Supplementary Note: Stepwise substitution of a minibinder against a CBS domain-containing protein

The most distinctive residue of this site is a histidine on the target, set between a lysine and a threonine at the start of a helix. The target is a CBS domain-containing protein from Methanosarcinales; CBS domains are small modules that usually occur in pairs. The binder is a 94-residue helical minibinder.

Target sequence: MPENYSDIFIRDIMTQDVIAVHEDDPVEHIFELFDKYHFNTYPVVNNEGKLTGIIDQDIMLEIIMFHRIPCTKHTHMAAVRSLGESAREIMIPHPVTISPDENLHDAADMMLKHHINRVCVVENDKLVGIISKKNIISEVYKRKEVE

Starting binder sequence: HSEEEIKRGEVEVYERFLKNFGKYILKFMEEGELDKEDVQGALEFLKRFFQHVEKKYGYELFPESMRRLYEKLKDKDEIEEEELYRLLKRFVNQ

In silico complex, binder last:
């Protein structure tokens, strides 16, 4: 039977054990996360657990590849140093977020509209989870099997 | 969040990188460490970086700081150190 997805809340399907970085974490930690895990993005939080940004692997790669373009000594040195030292310096500020009180359809619409695979779930300014296309697809498949 | 707002947030990463780049180039200038090749190398780096961001996001999504600098640099084949210094000094302080 078709389901009304307005009754499936993000809190019920989201990943709660979020792998995130602190905004003051060194860039080396971010490289370690990309090596250890296969996510394209990581949330960035402050000491209060507030979501302050996201790290995007594709943007980081683009900037890193620009380190290799300059052929002169001081231009190269400047480019290498300009990536920054901490997550705060390489994060995208003001990331797209969603509330755990919104439904599966709202999350899917946001992901499709903005061409994003993962959305940070925020409640009272705090990062409480991540919702992904995989979470949504898995839930829809689960309900289709019950029919 | 609109699609435009999301993309403007992404462009801020590139703006921060460019401002850091400008700060290091200015530091080298103030220390007397840049030769003519470094100055032209910085111009070429900036132009290629701006062209990349423009191709990906479009000029209309540039923050005003990036637009002002790009308009001054985009048509230059070469630049004098004093001019690049003034342009970068203004850019990093916006």
């Amino acid at each position: 039977m078709p389901e009304n997805y307005s009754d499936i809340f993000i809190r019920d399907i989201m990943t709660q054990d979020v792998i995130a970085v602190h905004e003051d974490d060194p860039v080396e930690h971010i490289f370690e996360l990309f090596d250890k895990y296969h996510f394209n993005t990581y949330p960035v939080v402050n000491n209060e657990g507030k979501l302050t940004g996201i790290i995007d692997q594709d943007i980081m790669l683009e900037i890193i590849m620009f380190h290799r373009i300059p052929c002169t000594k001081h231009t190269h040195m400047a480019a290498v140093r300009s990536l920054g030292e901490s997550a705060r310096e390489i994060m995208i500020p003001h990331p797209v977020t969603i509330s755990p009180d919104e439904n599966l359809h709202d999350a899917a619409d946001m992901m499709l509209k903005h061409h994003i695979n993962r959305v940070c779930v925020v409640e009272n300014d705090k990062l409480v989870g991540i919702i992904s296309k995989k979470n949504i697809i898995s839930e829809v498949y689960k309900r289709k099997e019950v029919e | 969040h609109s699609e435009e707002e999301i993309k403007r947030g992404e462009v801020e990463v590139y703006e921060r990188f460019l401002k850091n780049f400008g700060k290091y180039i200015l530091k080298f200038m103030e220390e007397g460490e840049l030769d003519k090749e470094d100055v032209q190398g910085a111009l070429e780096f900036l132009k290629r970086f701006f062209q990349h961001v423009e191709k990906k996001y479009g000029y209309e999504l540039f923050p005003e700081s990036m637009r002002r600098l790009y308009e001054k640099l985009k048509d230059k084949d070469e630049i004098e150190e004093e001019e690049l210094y003034r342009l970068l000094k203004r850019f990093v302080n916006q």

The histidine is target His74. In the starting model, binder helix 2 and the loop before it approach it through Asp38, Glu33 and Leu34, while Phe28 of helix 1 lies against it. Further along, helix 1 covers a greasy strip of the target that includes Ile59, Ile63, Ala78 and Ala79, and Phe45 and Phe49 of helix 2 meet target Phe66. Arg16 of helix 1 reaches target Glu89 and Met91, and Lys56 of helix 2 forms a salt bridge with target Glu62.

All structures here are modelled, and every change in binding is a prediction, not a measurement. Each step starts from the working design, meaning the best-ranked binder so far.

Step 1. The substitution is A42K, in binder helix 2. Ala42 offers little side chain; its backbone hydrogen-bonds to target Thr75. A42K, predicted call: worse. The working design stays as it was. Lys42 now hydrogen-bonds through its side chain to Thr75 and to the backbone of target Lys73, so contacts are gained, not lost, here. A plausible cost is the placing of one positive charge near another, that of Lys73.

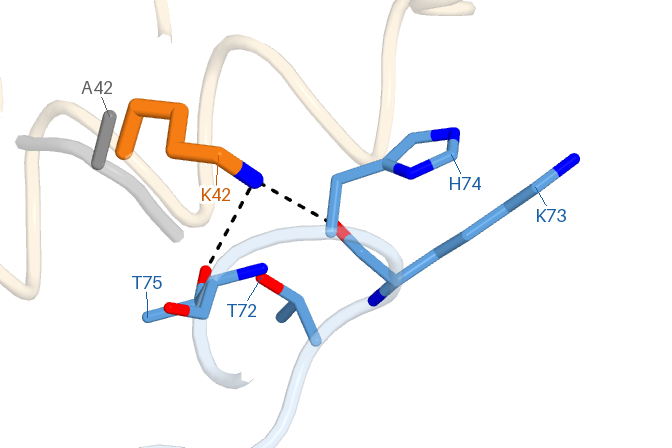
Close-up of A42K, with the old side chain gray, the new one orange, and target residues Thr72, Lys73, His74 and Thr75 blue. Here and below, any dashes link polar atoms that lie close in one sampled model; the description keeps to bonds found in a majority of the models.

Step 2. The substitution is F45Y, also in helix 2. Phe45 lies against target Phe66, Thr75 and Ala79. The predicted effect of F45Y on binding, judged against the working design, is neutral, and the substitution is not carried forward. Tyr45 keeps all three contacts and adds target Ile69. The ring is retained, which probably explains why so little changes.

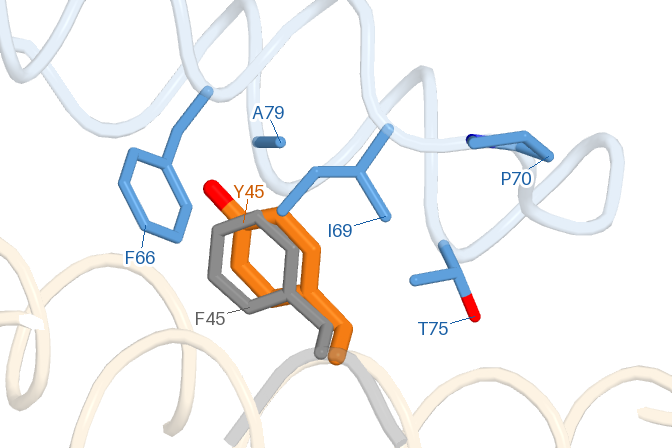
Close-up of F45Y, with target residues Phe66, Ile69, Pro70, Thr75 and Ala79.

Step 3. Four substitutions are made together: E33G and L34R in the loop, E37K and F49Y in helix 2. Glu33 hydrogen-bonds to target His74, Leu34 rests on the same histidine, Glu37 only grazes target Thr72, and Phe49 meets target Phe66. Binding to the target under this combination is predicted to be impaired, and the working design is kept. Gly33 and Arg34 make no steady contact, Lys37 touches Thr72, and Tyr49 still meets Phe66. The thinner cover over His74 may be the cause, but the four changes cannot be separated.

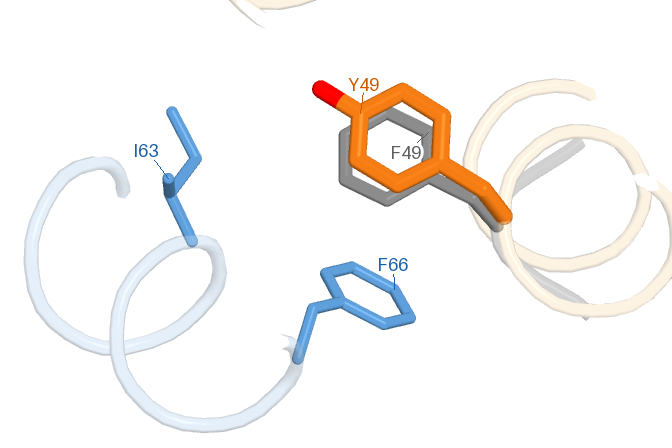
Close-up of F49Y, with target residues Ile63 and Phe66.

Step 4. Two substitutions in helix 1 are paired, R16E and F28L. Arg16 lies along target Glu89 and hydrogen-bonds through its side chain to the backbone of Glu89 and Met91; Phe28 covers target His74, Met77 and Ala78. Scored as a pair, R16E and F28L draw a computed verdict of strongly detrimental, and neither is kept. Glu16 now sits beside Glu89, acid against acid, and Leu28 retains only His74. Like-charge repulsion at position 16 is a likely contributor, though the smaller side chain at 28 may share the blame.

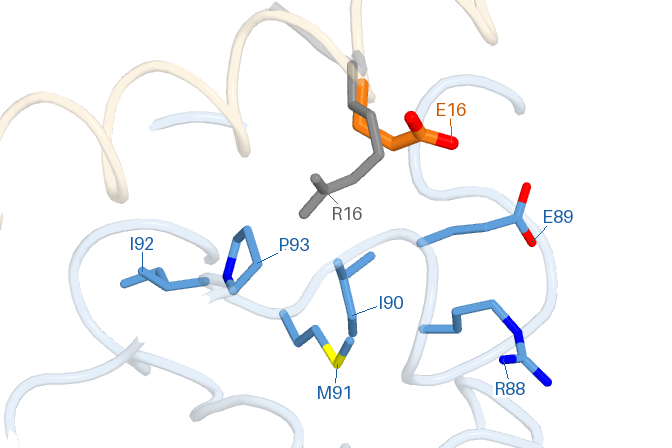
Close-up of R16E, with target residues Arg88, Glu89, Ile90, Met91, Ile92 and Pro93.

Step 5. The substitutions are I6Y, near the start of helix 1, and H52Y, in helix 2. Ile6 rests on target Val96 and His114; His52 hydrogen-bonds to target Glu62 and touches Phe66. If the binder undergoes both, its complex with the target is predicted to form as readily as before, so the working design does not change. Tyr6 keeps both of its neighbors, and Tyr52 keeps the hydrogen bond and the contact with Phe66. Both positions seem to accept a larger aromatic side chain.

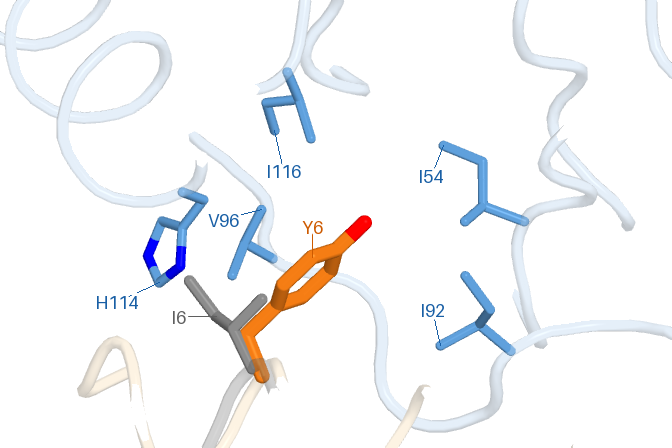
Close-up of I6Y, with target residues Ile54, Ile92, Val96, His114 and Ile116.

Step 6. The single substitution is D38E, in helix 2. Asp38 hydrogen-bonds to target Thr72 and to both the side chain and the backbone of His74, and its own backbone bonds to Thr75. With D38E, the binder is predicted to be likely tighter than the working design, and it becomes the new working design. Glu38 keeps both hydrogen bonds to His74 and now lies against Thr72 as well as His74. The longer side chain may fill this corner better while keeping its negative charge.

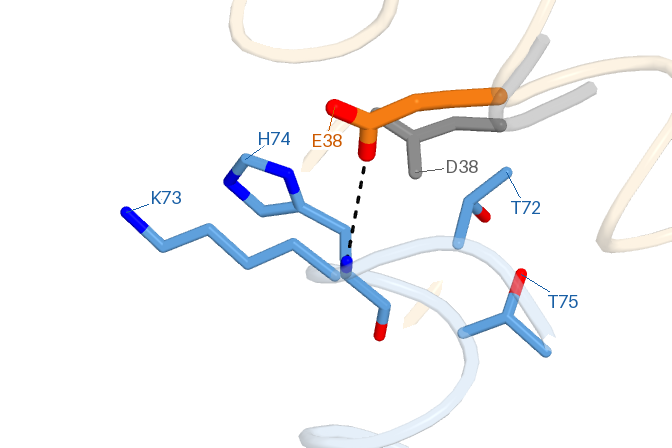
Close-up of D38E, with target residues Thr72, Lys73, His74 and Thr75.

Step 7. The same position is changed again, by E38Q. Glu38 has the contacts just described, with target Thr72 and His74. E38Q, predicted call: worse. Glu38 stays. Gln38 still bonds to the His74 side chain but loses the bond to its backbone and the contact with Thr72. Gln is nearly the same size as Glu but uncharged, so the negative charge itself appears to matter beside Lys73 and His74.

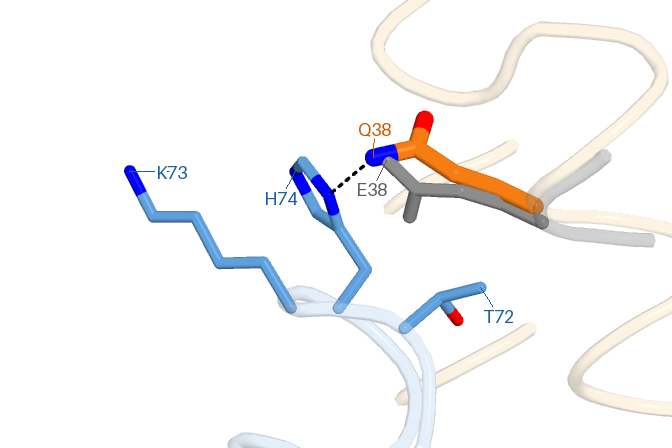
Close-up of E38Q, with target residues Thr72, Lys73 and His74.

Step 8. Two substitutions in helix 1 are paired, E12Q and F21E. Glu12 rests on target Pro93; Phe21 is buried against target Thr75, Ala78 and Ala79, and its backbone bonds to Ser82. The predicted effect of the pair on binding, judged against the working design, is a reduction, and both are dropped. Gln12 hardly reaches Pro93, while Glu21 gives up its greasy contacts for a hydrogen bond to Ser82. A charged side chain is a poor match for the two alanines, although the pair leaves the shares unresolved.

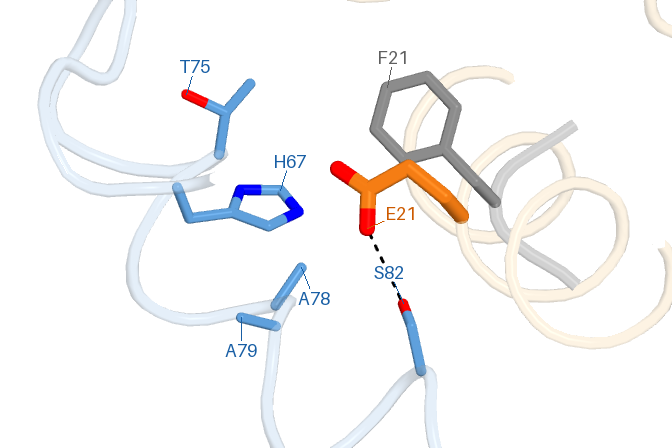
Close-up of F21E, with target residues His67, Thr75, Ala78, Ala79 and Ser82.

Step 9. Four substitutions are combined: V13Y and Y14E in helix 1, H52R and K56I in helix 2. Val13 lies against target Ile59 and Ile92; Tyr14 covers Ile59 and Ile63 and hydrogen-bonds to Glu62; His52 touches Phe66; Lys56 holds its salt bridge with Glu62. Binding to the target under this combination is predicted to be severely impaired, and the working design stands. The model settles on no reliable placement, so there are no new contacts to interpret. Glu14 would bring an acid close to Glu62 just as Lys56 is lost, which may contribute.

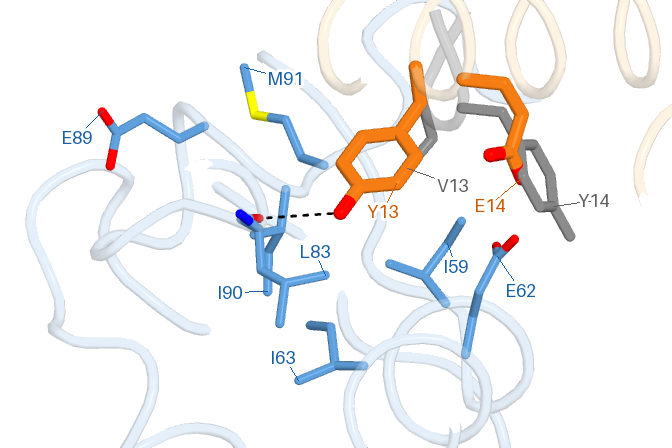
Close-up of V13Y and Y14E, with target residues Ile59, Glu62, Ile63, Leu83, Glu89, Ile90 and Met91.

Step 10. The single substitution is F49N, in helix 2, where Phe49 lies against target Phe66. Scored alone, F49N draws a computed verdict of detrimental, and Phe49 is retained. Asn49 still touches Phe66, but Phe17 loses Ala79 and Phe45 loses Thr75. A small polar side chain is probably a weaker partner for an aromatic ring.

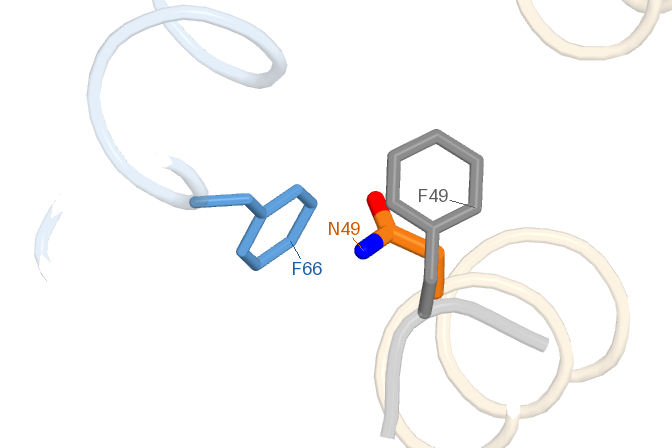
Close-up of F49N, with target residue Phe66.

Step 11. The substitutions are I6T and Y14F, both in helix 1. Ile6 rests on target Val96 and His114; Tyr14 covers Ile59 and Ile63 and hydrogen-bonds to Glu62. If the binder undergoes both, its complex with the target is predicted to form as readily as before, and neither is adopted. Thr6 has only marginal contact, while Phe14 loses the hydrogen bond but spreads over Ile59, Glu62, Ile63 and Phe66. The retained aromatic ring may compensate for the missing hydroxyl.

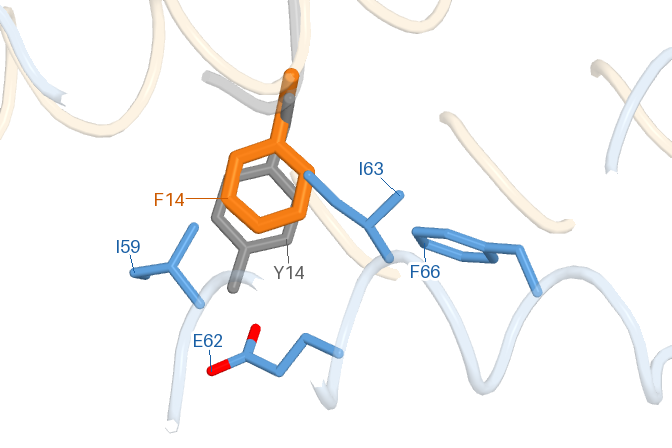
Close-up of Y14F, with target residues Ile59, Glu62, Ile63 and Phe66.

Step 12. The substitutions are R16Q and F28A, in helix 1. Arg16 lies along target Glu89 and bonds to the backbone of Glu89 and Met91; Phe28 covers His74 and Met77. With both changes the binder is predicted to be likely looser than the working design, which is left alone. Gln16 touches Glu89 without those bonds, and Ala28 scarcely meets His74, though Tyr24 moves onto His74 and Met77. Lost reach at 16 and lost bulk at 28 are both plausible causes.

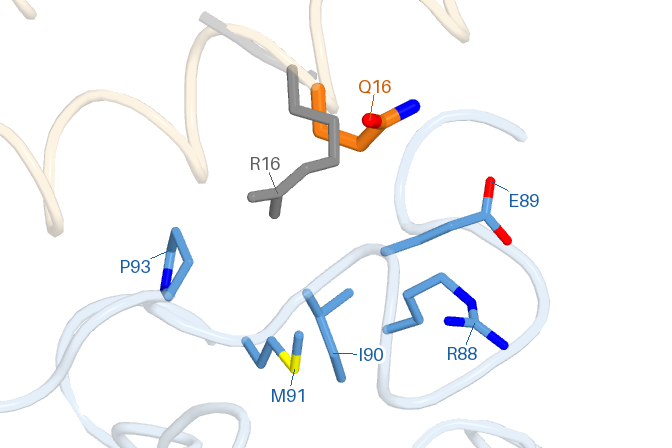
Close-up of R16Q, with target residues Arg88, Glu89, Ile90, Met91 and Pro93.

Step 13. The substitutions are F17Y and K27E, in helix 1. Phe17 lies against target Ile63, Ala79, Ser82 and Leu83; Lys27 has no steady contact with the target. F17Y with K27E, predicted call: better. Both are carried forward. Tyr17 keeps its neighbors, adds His67, and hydrogen-bonds to His67 and to the backbone of Ala79. Glu27 remains free of the target, so the contacts point to the new hydroxyl at 17, though the two were not tested apart.

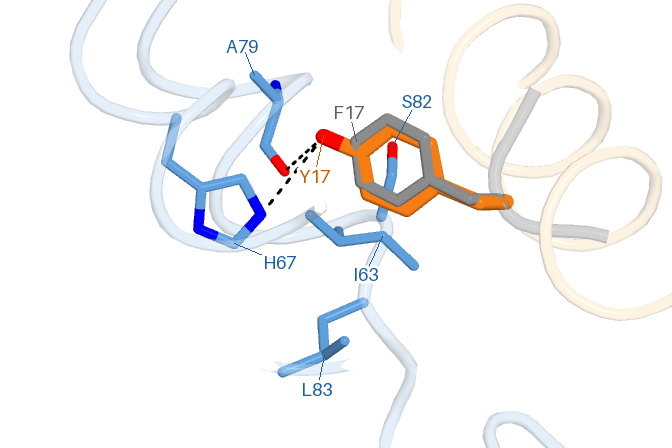
Close-up of F17Y, with target residues Ile63, His67, Ala79, Ser82 and Leu83.

Step 14. Four substitutions are combined: Y17L in helix 1, L34F in the loop, E37I and E38A in helix 2. Tyr17 has the contacts just gained, Leu34 rests on target His74, Glu37 on Thr72, and Glu38 bonds to Thr72 and His74. The predicted effect on binding, judged against the working design, is a large reduction, and all four are rejected. No dependable arrangement emerges, so contacts cannot explain the result. Y17L and E38A both remove polar groups that bonded to the target, a possible cause.

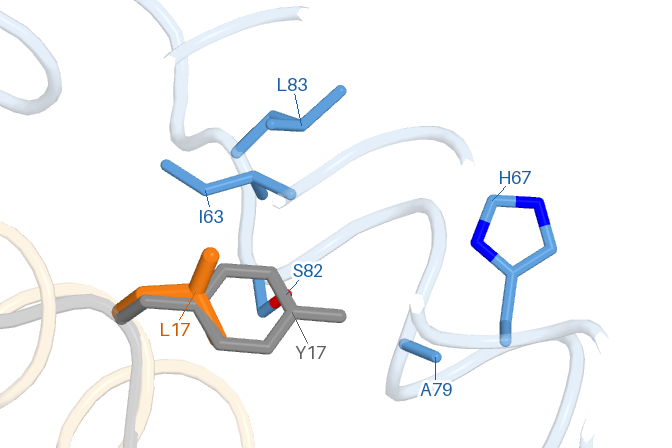
Close-up of Y17L, with target residues Ile63, His67, Ala79, Ser82 and Leu83.

Step 15. The substitutions are Y24I in helix 1 and F49M in helix 2. Tyr24 lies against target Ala78, Arg81 and Ser82; Phe49 meets Phe66. Binding to the target under this pair is predicted to be preserved, and the working design is not updated. Ile24 keeps Ala78 and Arg81, and Met49 keeps Phe66. Both replacements are still greasy, which probably suffices here.

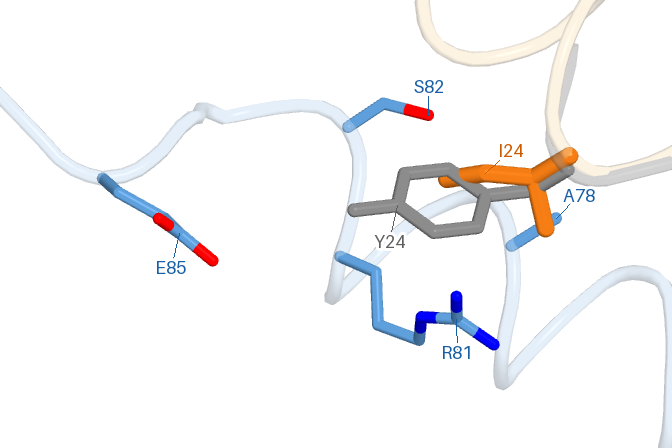
Close-up of Y24I, with target residues Ala78, Arg81, Ser82 and Glu85.

Step 16. Y24I and F49M return, joined by G41D and R48E in helix 2. Tyr24 and Phe49 have the contacts given in step 15; Gly41 has only slight contact with target Thr72 and Thr75, and Arg48 rests on Ile69. Scored together, the four draw a computed verdict of beneficial, and all are carried forward. Asp41 now touches Pro70, Thr72 and Thr75 and hydrogen-bonds to the Thr72 side chain and to the backbone of Cys71 and Thr72. Glu48 still rests on Ile69. Since Y24I with F49M was neutral, the gain seems to need G41D, R48E or both; the new hydrogen bonds favor Asp41.

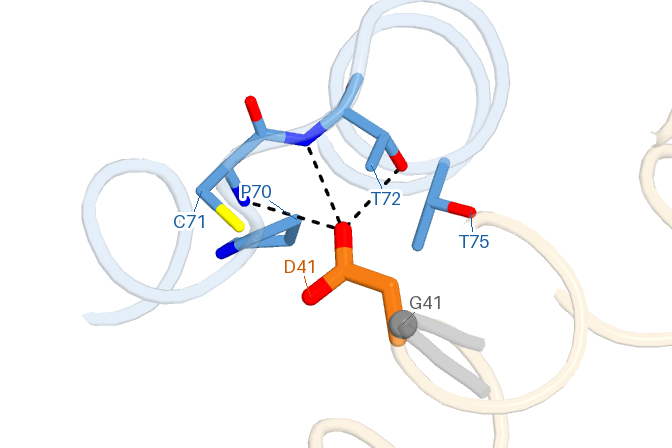
Close-up of G41D, with target residues Pro70, Cys71, Thr72 and Thr75.

The working design after step 16 is the best overall, and its binding is predicted to be far better than that of the start. It carries F17Y, Y24I, K27E, D38E, G41D, R48E and F49M.

Final binder sequence: HSEEEIKRGEVEVYERYLKNFGKIILEFMEEGELDKEEVQDALEFLKEMFQHVEKKYGYELFPESMRRLYEKLKDKDEIEEEELYRLLKRFVNQ

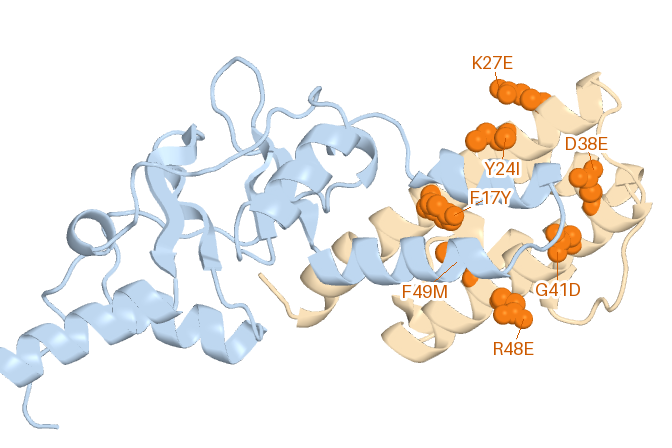
The whole final complex, with the target pale blue, the binder pale orange, and the side chains that differ from the start shown as orange spheres.

What this target wants from a binder, as far as the predictions go, is an acidic, hydrogen-bonding patch at one end and a greasy helix face along the rest. Around target Thr72 to Thr75, they favor Glu at binder position 38, over both Asp and the uncharged Gln, and probably Asp at 41. Lys at 42 is best avoided. Along helix 1, Tyr at 17 is favored for pairing greasy contact with hydrogen bonds, and Phe at 21 looks worth keeping, since the pair containing F21E fared worse. Position 14 accepts Tyr or Phe; Glu there appeared only in a failed combination. Facing target Phe66, position 45 takes Phe or Tyr, and position 49 tolerates Met but not Asn. Arg16 and Phe28 are safest left alone, but they were only ever changed together, and the final model shows Arg16 touching Glu89 without its earlier hydrogen bonds. Position 6, at the edge, tolerates varied side chains. Above all, the predictions advise against placing an acid beside target Glu89 or Glu62, or a charge against the alanines.